Engineer: The target is a PepSY domain-containing protein from Xanthomonadaceae: MKSLCAGAALGLAVAAAPAAADPSNKWRIEISSDADSAGTIVFELLPVGGEPIAVAVQVPDETDENDVADLIRDTMEAQLAGRYSVEVDDGEDVLVKKLDGAADFDLRVRESTVADLGINLDRE

The starting nanobody, numbered sequentially along its chain, is: QVQLQESGGGLVQAGGSLRLSCAASGSISSIYLMGWYRQAPGKEREFVAAIFSNGRILYADSVKGRFTISRDNAKNTVYLQMNSLKPEDTAVYYCAVRLRGSSGIYYWGQGTQVTVSS

In silico complex, binder last:
């Protein structure tokens, strides 16, 4: 005797990774204040179908917002060389764009220890 | 067009030191950064160290305190002093140059092998 339960097993999928903004070919990082302490900002870039890439940016004490943007740009550019284009726009915004052949990606601030630093991420 | 000439790789025992050099020539008047990257077998190329035209220096966490990047501006040559070498530092080391205005476009050297034996 076979019990063919058409199980309404809603196969509970394993909880997905933390929800983030939709993947995009371009992200904007907006810096809106000075850094009030030294610290580290860790960005996490997640290409669709790929492994997360963590980029840790070391920020000195008393770094103004344009210099924070420059530091983020320089750190990301160096660490993502050949895969992403990273530029400063308008002095305090950082644009991160995938290069040809790369997947769309998600971007988030994984953590930050820099006191009172305003950071906002927008898909473009 | 930029040409890169790397030198200084080799075999060294763990705890030892090596110094890499990379001379850039050609259309180099607008260099934004010069840096070192490495690729171990079966792994993706990873960042090691960079020096920027404004003097900023960055290191990967895995090499901080052990490696030192420096530049001779008159010769457009970048150096990587590698101390306290570990077997995990074994890789092909590549010099790279990015020019201003060429976002995302890098010139790469052919690479120099560094092998650290235990």
């Amino acid at each position: 005797m076979k019990s063919l339960c058409a199980g309404a097993a809603l196969g509970l999928a394993v909880a997905a990774a933390p929800a983030a903004a939709d993947p995009s070919n371009k992200w904007r990082i907006e810096i809106s204040s000075d850094a009030d302490s030294a610290g580290t900002i860790v960005f996490e870039l997640l290409p669709v179908g790929g492994e997360p890439i963590a980029v840790a940016v070391q920020v000195p004490d008393e770094t103004d917002e344009n210099d924070v943007a420059d530091l983020i740009r320089d750190t990301m550019e160096a660490q993502l060389a050949g895969r992403y284009s990273v530029e400063v726009d308008d002095g305090e915004d950082v644009l991160v764009k995938k290069l040809d052949g790369a997947a769309d990606f998600d971007l988030r601030v994984r953590e930050s220890t820099v006191a009172d630093l305003g950071i906002n991420l927008d898909r473009e | 067009q930029v040409q890169l000439q790397e030198s200084g790789g080799g075999l060294v025992q763990a705890g030892g030191s090596l110094r890499l050099s990379c001379a850039a020539s050609g259309s180099i008047s607008s260099i934004y950064l010069m840096g070192w990257y490495r690729q171990a077998p079966g792994k993706e190329r990873e960042f090691v160290a960079a020096i920027f035209s404004n003097g900023r220096i960055l290191y990967a966490d895995s090499v901080k305190g052990r490696f030192t990047i420096s530049r001779d501006n008159a010769k457009n040559t970048v150096y990587l002093q590698m101390n306290s070498l570990k077997p995990e530092d074994t890789a092909v080391y590549y010099c790279a140059v990015r020019l201003r205005g060429s976002s995302g476009i890098y010139y790469w050297g052919q690479g120099t092998q560094v092998t650290v034996s235990s």

Analyst: All structures here are predictions, and every effect on binding is judged from their computed interfaces rather than measured.

Engineer: With the starting nanobody as the baseline, how does F52→L + S103→L + Y106→R fare?

Analyst: It ranks far lower. In the baseline, F52 in CDR2 rests against target D74. In CDR3, S103 hydrogen-bonds to target S85 and E87, and Y106 to target E77. The candidate has no reliable pose, so the responsible edit is unclear.

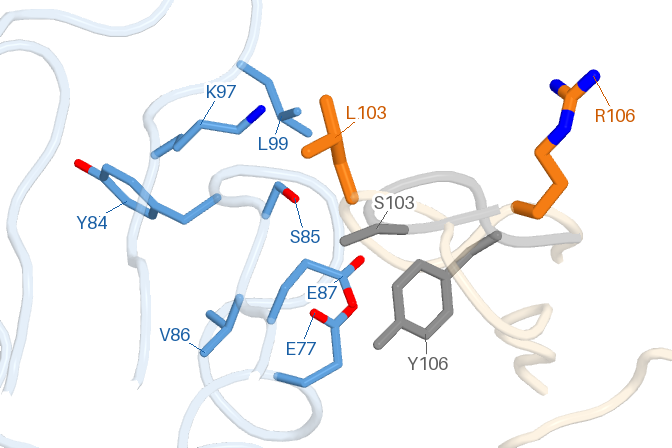
S103→L and Y106→R are overlaid on the baseline pose near target E77, S85 and E87, with old side chains gray, new ones orange and target residues blue. These views use one predicted model apiece and draw its polar contacts as dashes; the description keeps to bonds found in a majority of the models.

Engineer: What about F52→N + L58→S + G104→L?

Analyst: That is computed to be strongly unfavorable, and its placement is uncertain. Two hydrophobic CDR2 residues turn polar: F52, against target D74, and L58, against target T75. Leucine also adds bulk in CDR3, where G104 only grazes the target.

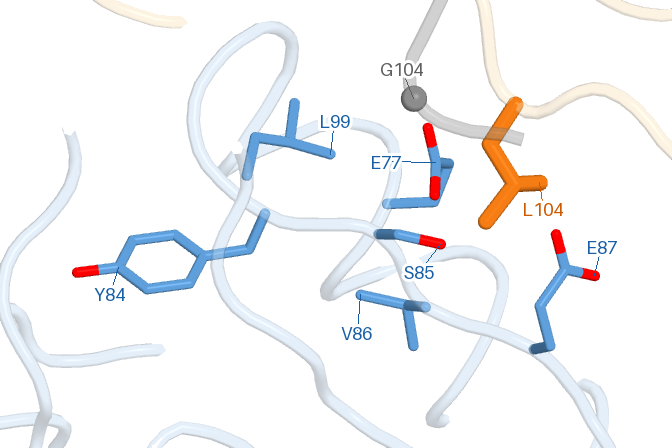
G104→L is overlaid on the baseline pose near target E77, Y84 and L99.

Engineer: And Y32→W + F52→L + R56→K?

Analyst: It is far inferior by the score, with no dependable pose. Y32 in CDR1 hydrogen-bonds to target R73 and D74, which tryptophan may be unable to reproduce. Lysine keeps the charge with which R56 in CDR2 pairs with target D74, but that does not rescue this combination.

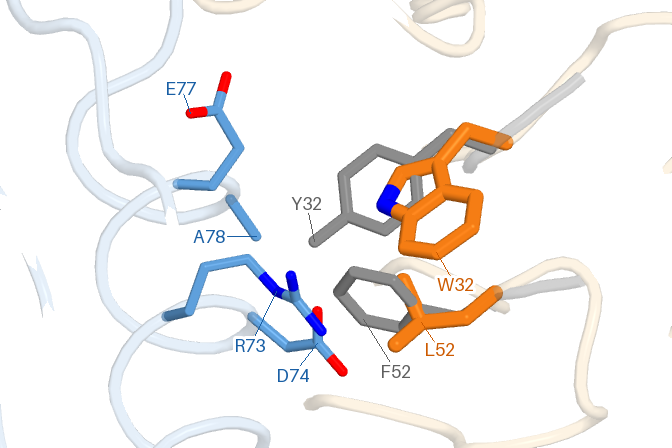
Y32→W and F52→L are overlaid on the baseline pose near target R73, D74 and A78.

Engineer: How does Y32→F + N54→T + R56→L compare?

Analyst: It ranks much lower, and the model cannot place it with confidence. Phenylalanine lacks the hydroxyl of Y32, and leucine cannot form the salt bridge from R56 to target D74. N54 in CDR2 only brushes that aspartate in the baseline. These effects cannot be separated.

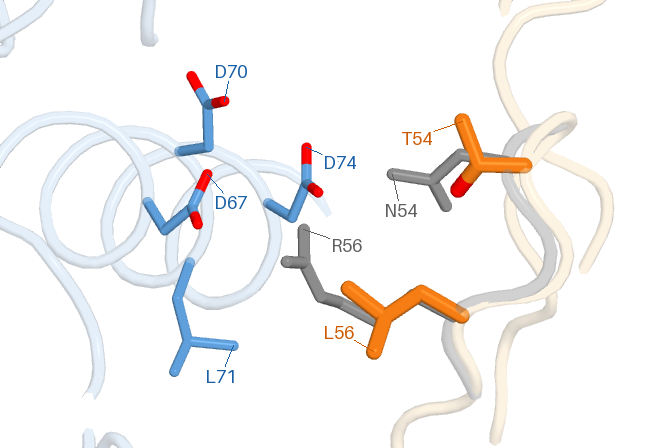
R56→L and N54→T are overlaid on the baseline pose near target L71 and D74.

Engineer: What happens with Y32→E + R98→L + Y106→F?

Analyst: The result is computed to be very unfavorable, without a trustworthy pose. R98 in CDR3 forms salt bridges with target E77 and E87, and the Y106 hydroxyl can bond to target E77. Both polar groups go, while binder position 32 gains a negative charge that target D74 might repel.

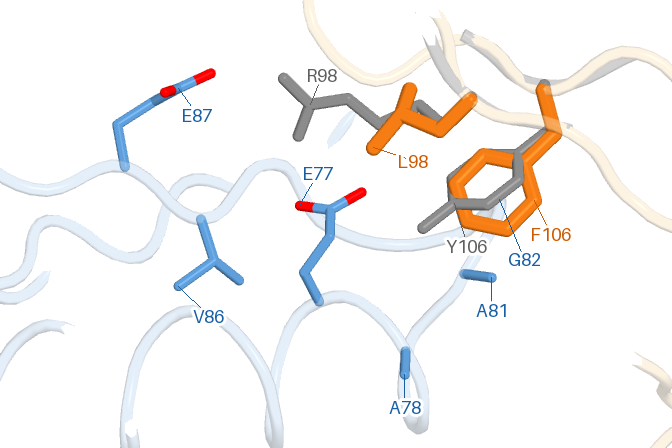
Y106→F and R98→L are overlaid on the baseline pose near target E77, A81 and E87.

Engineer: Suppose the edits are Y32→N + R56→I + R98→G.

Analyst: By the score, that is greatly inferior. Both arginines lose their ability to pair with target acids, and asparagine may be too short to bond with target R73 and D74 as Y32 does. No convincing pose emerges to show which matters.

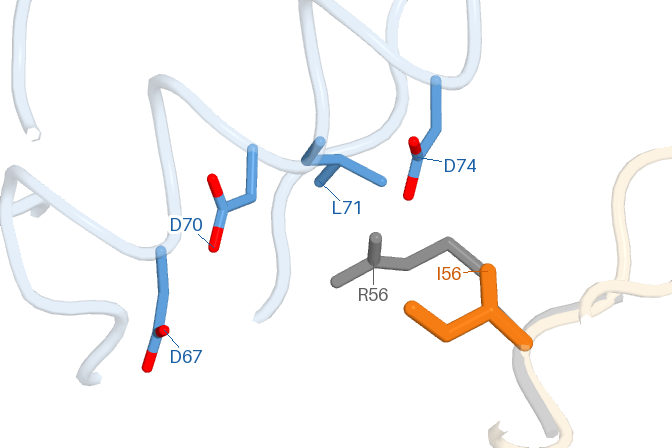
R56→I is overlaid on the baseline pose near target L71 and D74.

Engineer: What does I28→T + Y32→F + R56→L do?

Analyst: It ranks far lower, again with no settled pose. I28 in CDR1 has no consistent contact with the target. Suspicion therefore falls on Y32→F and R56→L, which have now fared badly together twice, though either one might be the cause.

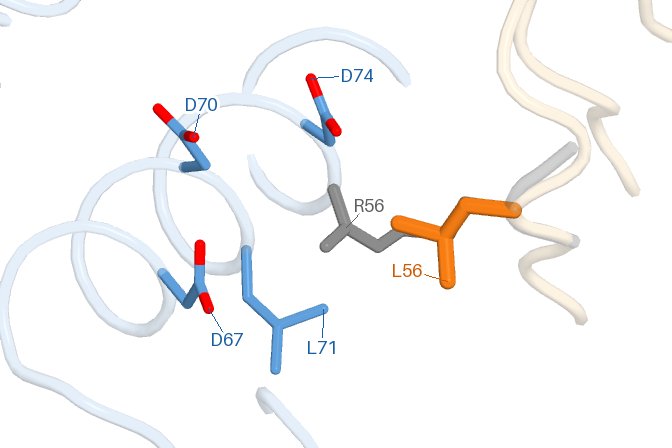
R56→L is overlaid on the baseline pose near target D70, L71 and D74.

Engineer: And R56→D alone?

Analyst: This single edit is computed to be strongly unfavorable and leaves no reliable pose. R56 lies against target L71 and forms a salt bridge with D74. Aspartate offers little hydrophobic surface and reverses the charge, so repulsion from target D74, and perhaps nearby D67 and D70, is a likely explanation.

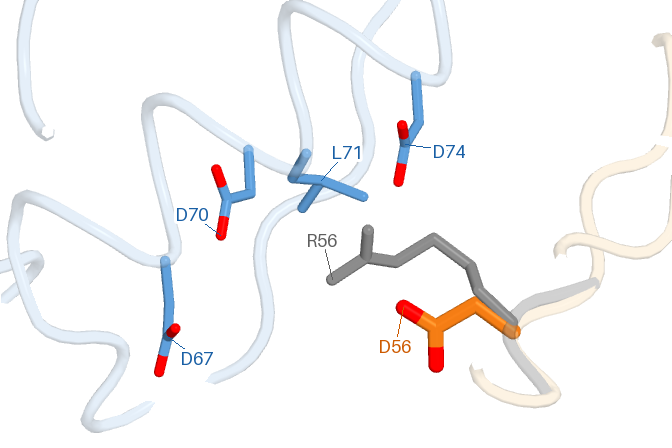
R56→D is overlaid on the baseline pose near target D67, D70, L71 and D74.

Engineer: How about S103→P?

Analyst: It ranks higher and becomes the baseline. The serine's hydrogen bonds to target S85 and E87 disappear, but proline packs against both strand residues, and the backbone of binder G104 gains a hydrogen bond to target E77. Proline restricts backbone motion, so it may hold CDR3 in a shape that suits this surface.

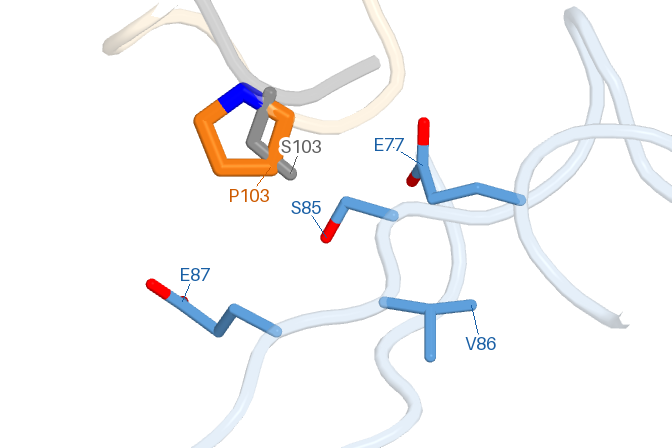
S103→P is shown with target E77, S85, V86 and E87.

Engineer: From there, what about F52→N + L58→H + P103→Q?

Analyst: That candidate is much inferior by the score, and its pose is uncertain. It gives up the proline against target S85 and E87 and makes two hydrophobic CDR2 positions more polar. Losing loop rigidity or losing packing could each contribute.

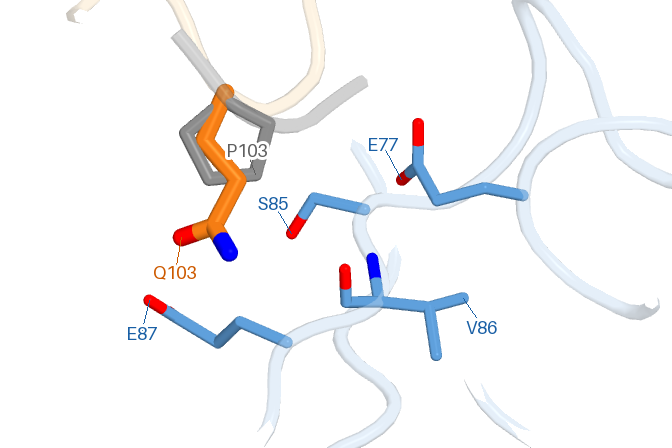
P103→Q is overlaid on the baseline pose near target S85 and E87.

Engineer: Where does L33→I + F52→V + Y106→W land?

Analyst: It is computed to be favorable, so all three edits join the baseline. I33 in CDR1 keeps the contact with target A78, and V52 the one with D74. W106 gives up the tyrosine's hydrogen bonds to target E77 but covers A78 as well as A81, small alanines that plausibly suit a broad ring.

Elsewhere, binder Y32 now packs against target D74 and binder N54 hydrogen-bonds to it. Packing is lost between binder Y32, R56 and L58 and target E77, D74 and T75, respectively. No single edit can take the credit.

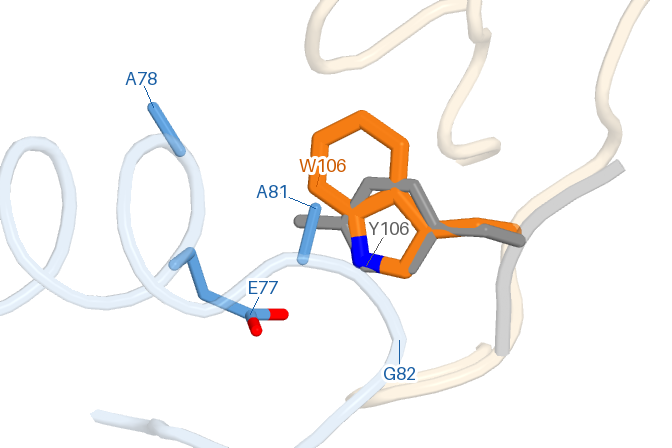
Y106→W is shown with target E77, A78, A81 and G82.

Engineer: What comes of I33→W + G104→W + W106→S?

Analyst: It ranks far lower and cannot be placed confidently. Serine removes the ring covering target A78 and A81. Meanwhile, tryptophans may crowd the spots where I33 meets target A78 and the G104 backbone bonds to target E77.

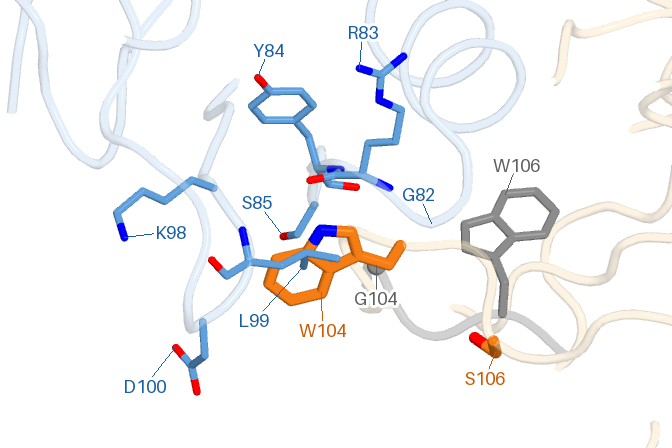
G104→W and W106→S are overlaid on the baseline pose near target G82, Y84 and L99.

Engineer: And I33→V + V52→F + G104→R?

Analyst: The score marks it as far inferior, despite several new contacts. R104 forms a salt bridge with target E87, F52 reaches target A78 as well as D74, binder L58 regains target T75, and W106 packs on and hydrogen-bonds to target E77. However, V33 loses its steady contact, and the hydrogen bonds from binder position 104 to target E77 and from N54 to target D74 vanish. Those losses may matter more, though the contacts alone do not explain so large a drop.

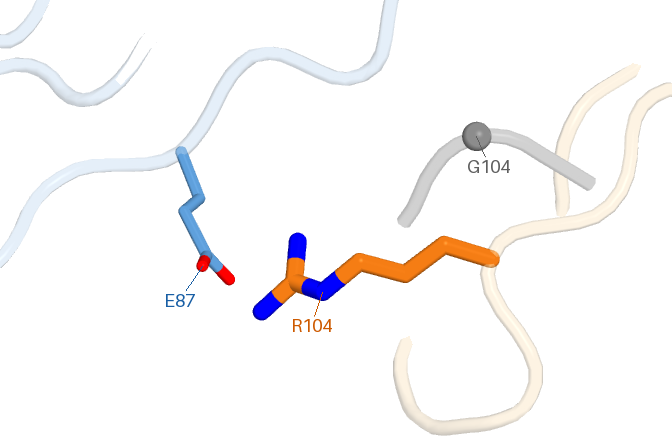
G104→R is shown with target E87, with the baseline binder overlaid on the new pose.

Engineer: How does Y32→I + V52→N + R98→K do?

Analyst: It is computed to be unfavorable. I32 no longer engages target R73 and D74, N52 only skims D74, and the G104 backbone bond to target E77 is lost. K98 keeps the salt bridge to target E77. Binder I33 and W106 gain packing on that glutamate, and R56 on target D74, but this apparently does not compensate.

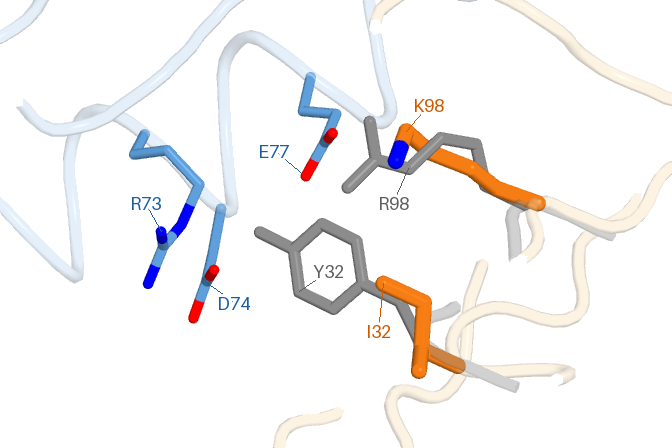
Y32→I and R98→K are shown with target R73, D74 and E77.

Engineer: What about R56→L + R98→N + R100→K?

Analyst: It ranks higher and becomes the baseline, even though two salt bridges go. L56 stays on target L71 and trades the ionic pairing with D74 for packing against it. N98 only grazes target E77, and position 100 in CDR3 has no steady contact before or after. Binder I33 and W106 gain packing on target E77, and L58 on T75.

Exposed salt bridges often contribute little, so closer packing may outweigh them, though the edits are not separated. R56→L is evidently tolerated here, which casts more suspicion on its earlier partner Y32→F, although the surrounding sequence also differs.

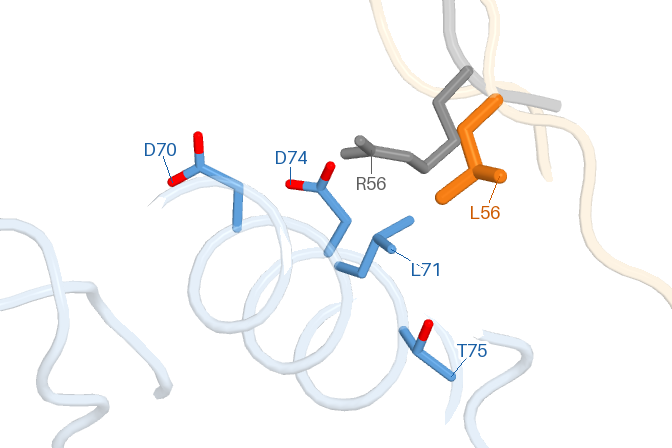
R56→L is shown with target D70, L71, D74 and T75.

Engineer: Which design is best overall?

Analyst: This one, which ranks far higher than the start and has a confidently predicted interface. It carries L33→I + F52→V + R56→L + R98→N + R100→K + S103→P + Y106→W.

Its sequence is: QVQLQESGGGLVQAGGSLRLSCAASGSISSIYIMGWYRQAPGKEREFVAAIVSNGLILYADSVKGRFTISRDNAKNTVYLQMNSLKPEDTAVYYCAVNLKGSPGIWYWGQGTQVTVSS

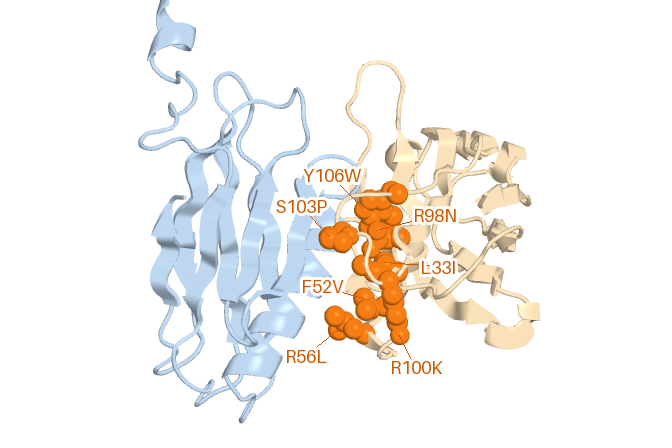
The whole final complex is shown with the target pale blue, the binder pale orange and side chains that differ from the start as orange spheres.

Engineer: So what does this target want from a binder?

Analyst: The predictions favor hydrophobic cover along the target helix from L71 to Q79, anchored by a few hydrogen bonds. On the binder, aliphatic V52, L56 and L58 cover target L71, D74 and T75, while I33 and the large ring of W106 meet target E77 and A78. Framework aromatics Y37, F47 and W108 cover target A78, Q79 and A81 between them.

The polar anchors are binder Y32 to target R73 and D74, N54 to D74, Y37 to the A78 backbone, and the G104 backbone to E77. Beside that glycine, proline is favored at binder position 103, against target E87.

The clearest thing to avoid is aspartate at binder position 56. Replacing Y32, putting asparagine at 52 or adding bulk at 104 also ranks lower every time, though always alongside other edits. Despite the acidic surface, the predictions favor close fit and do not require salt bridges from binder positions 56 or 98.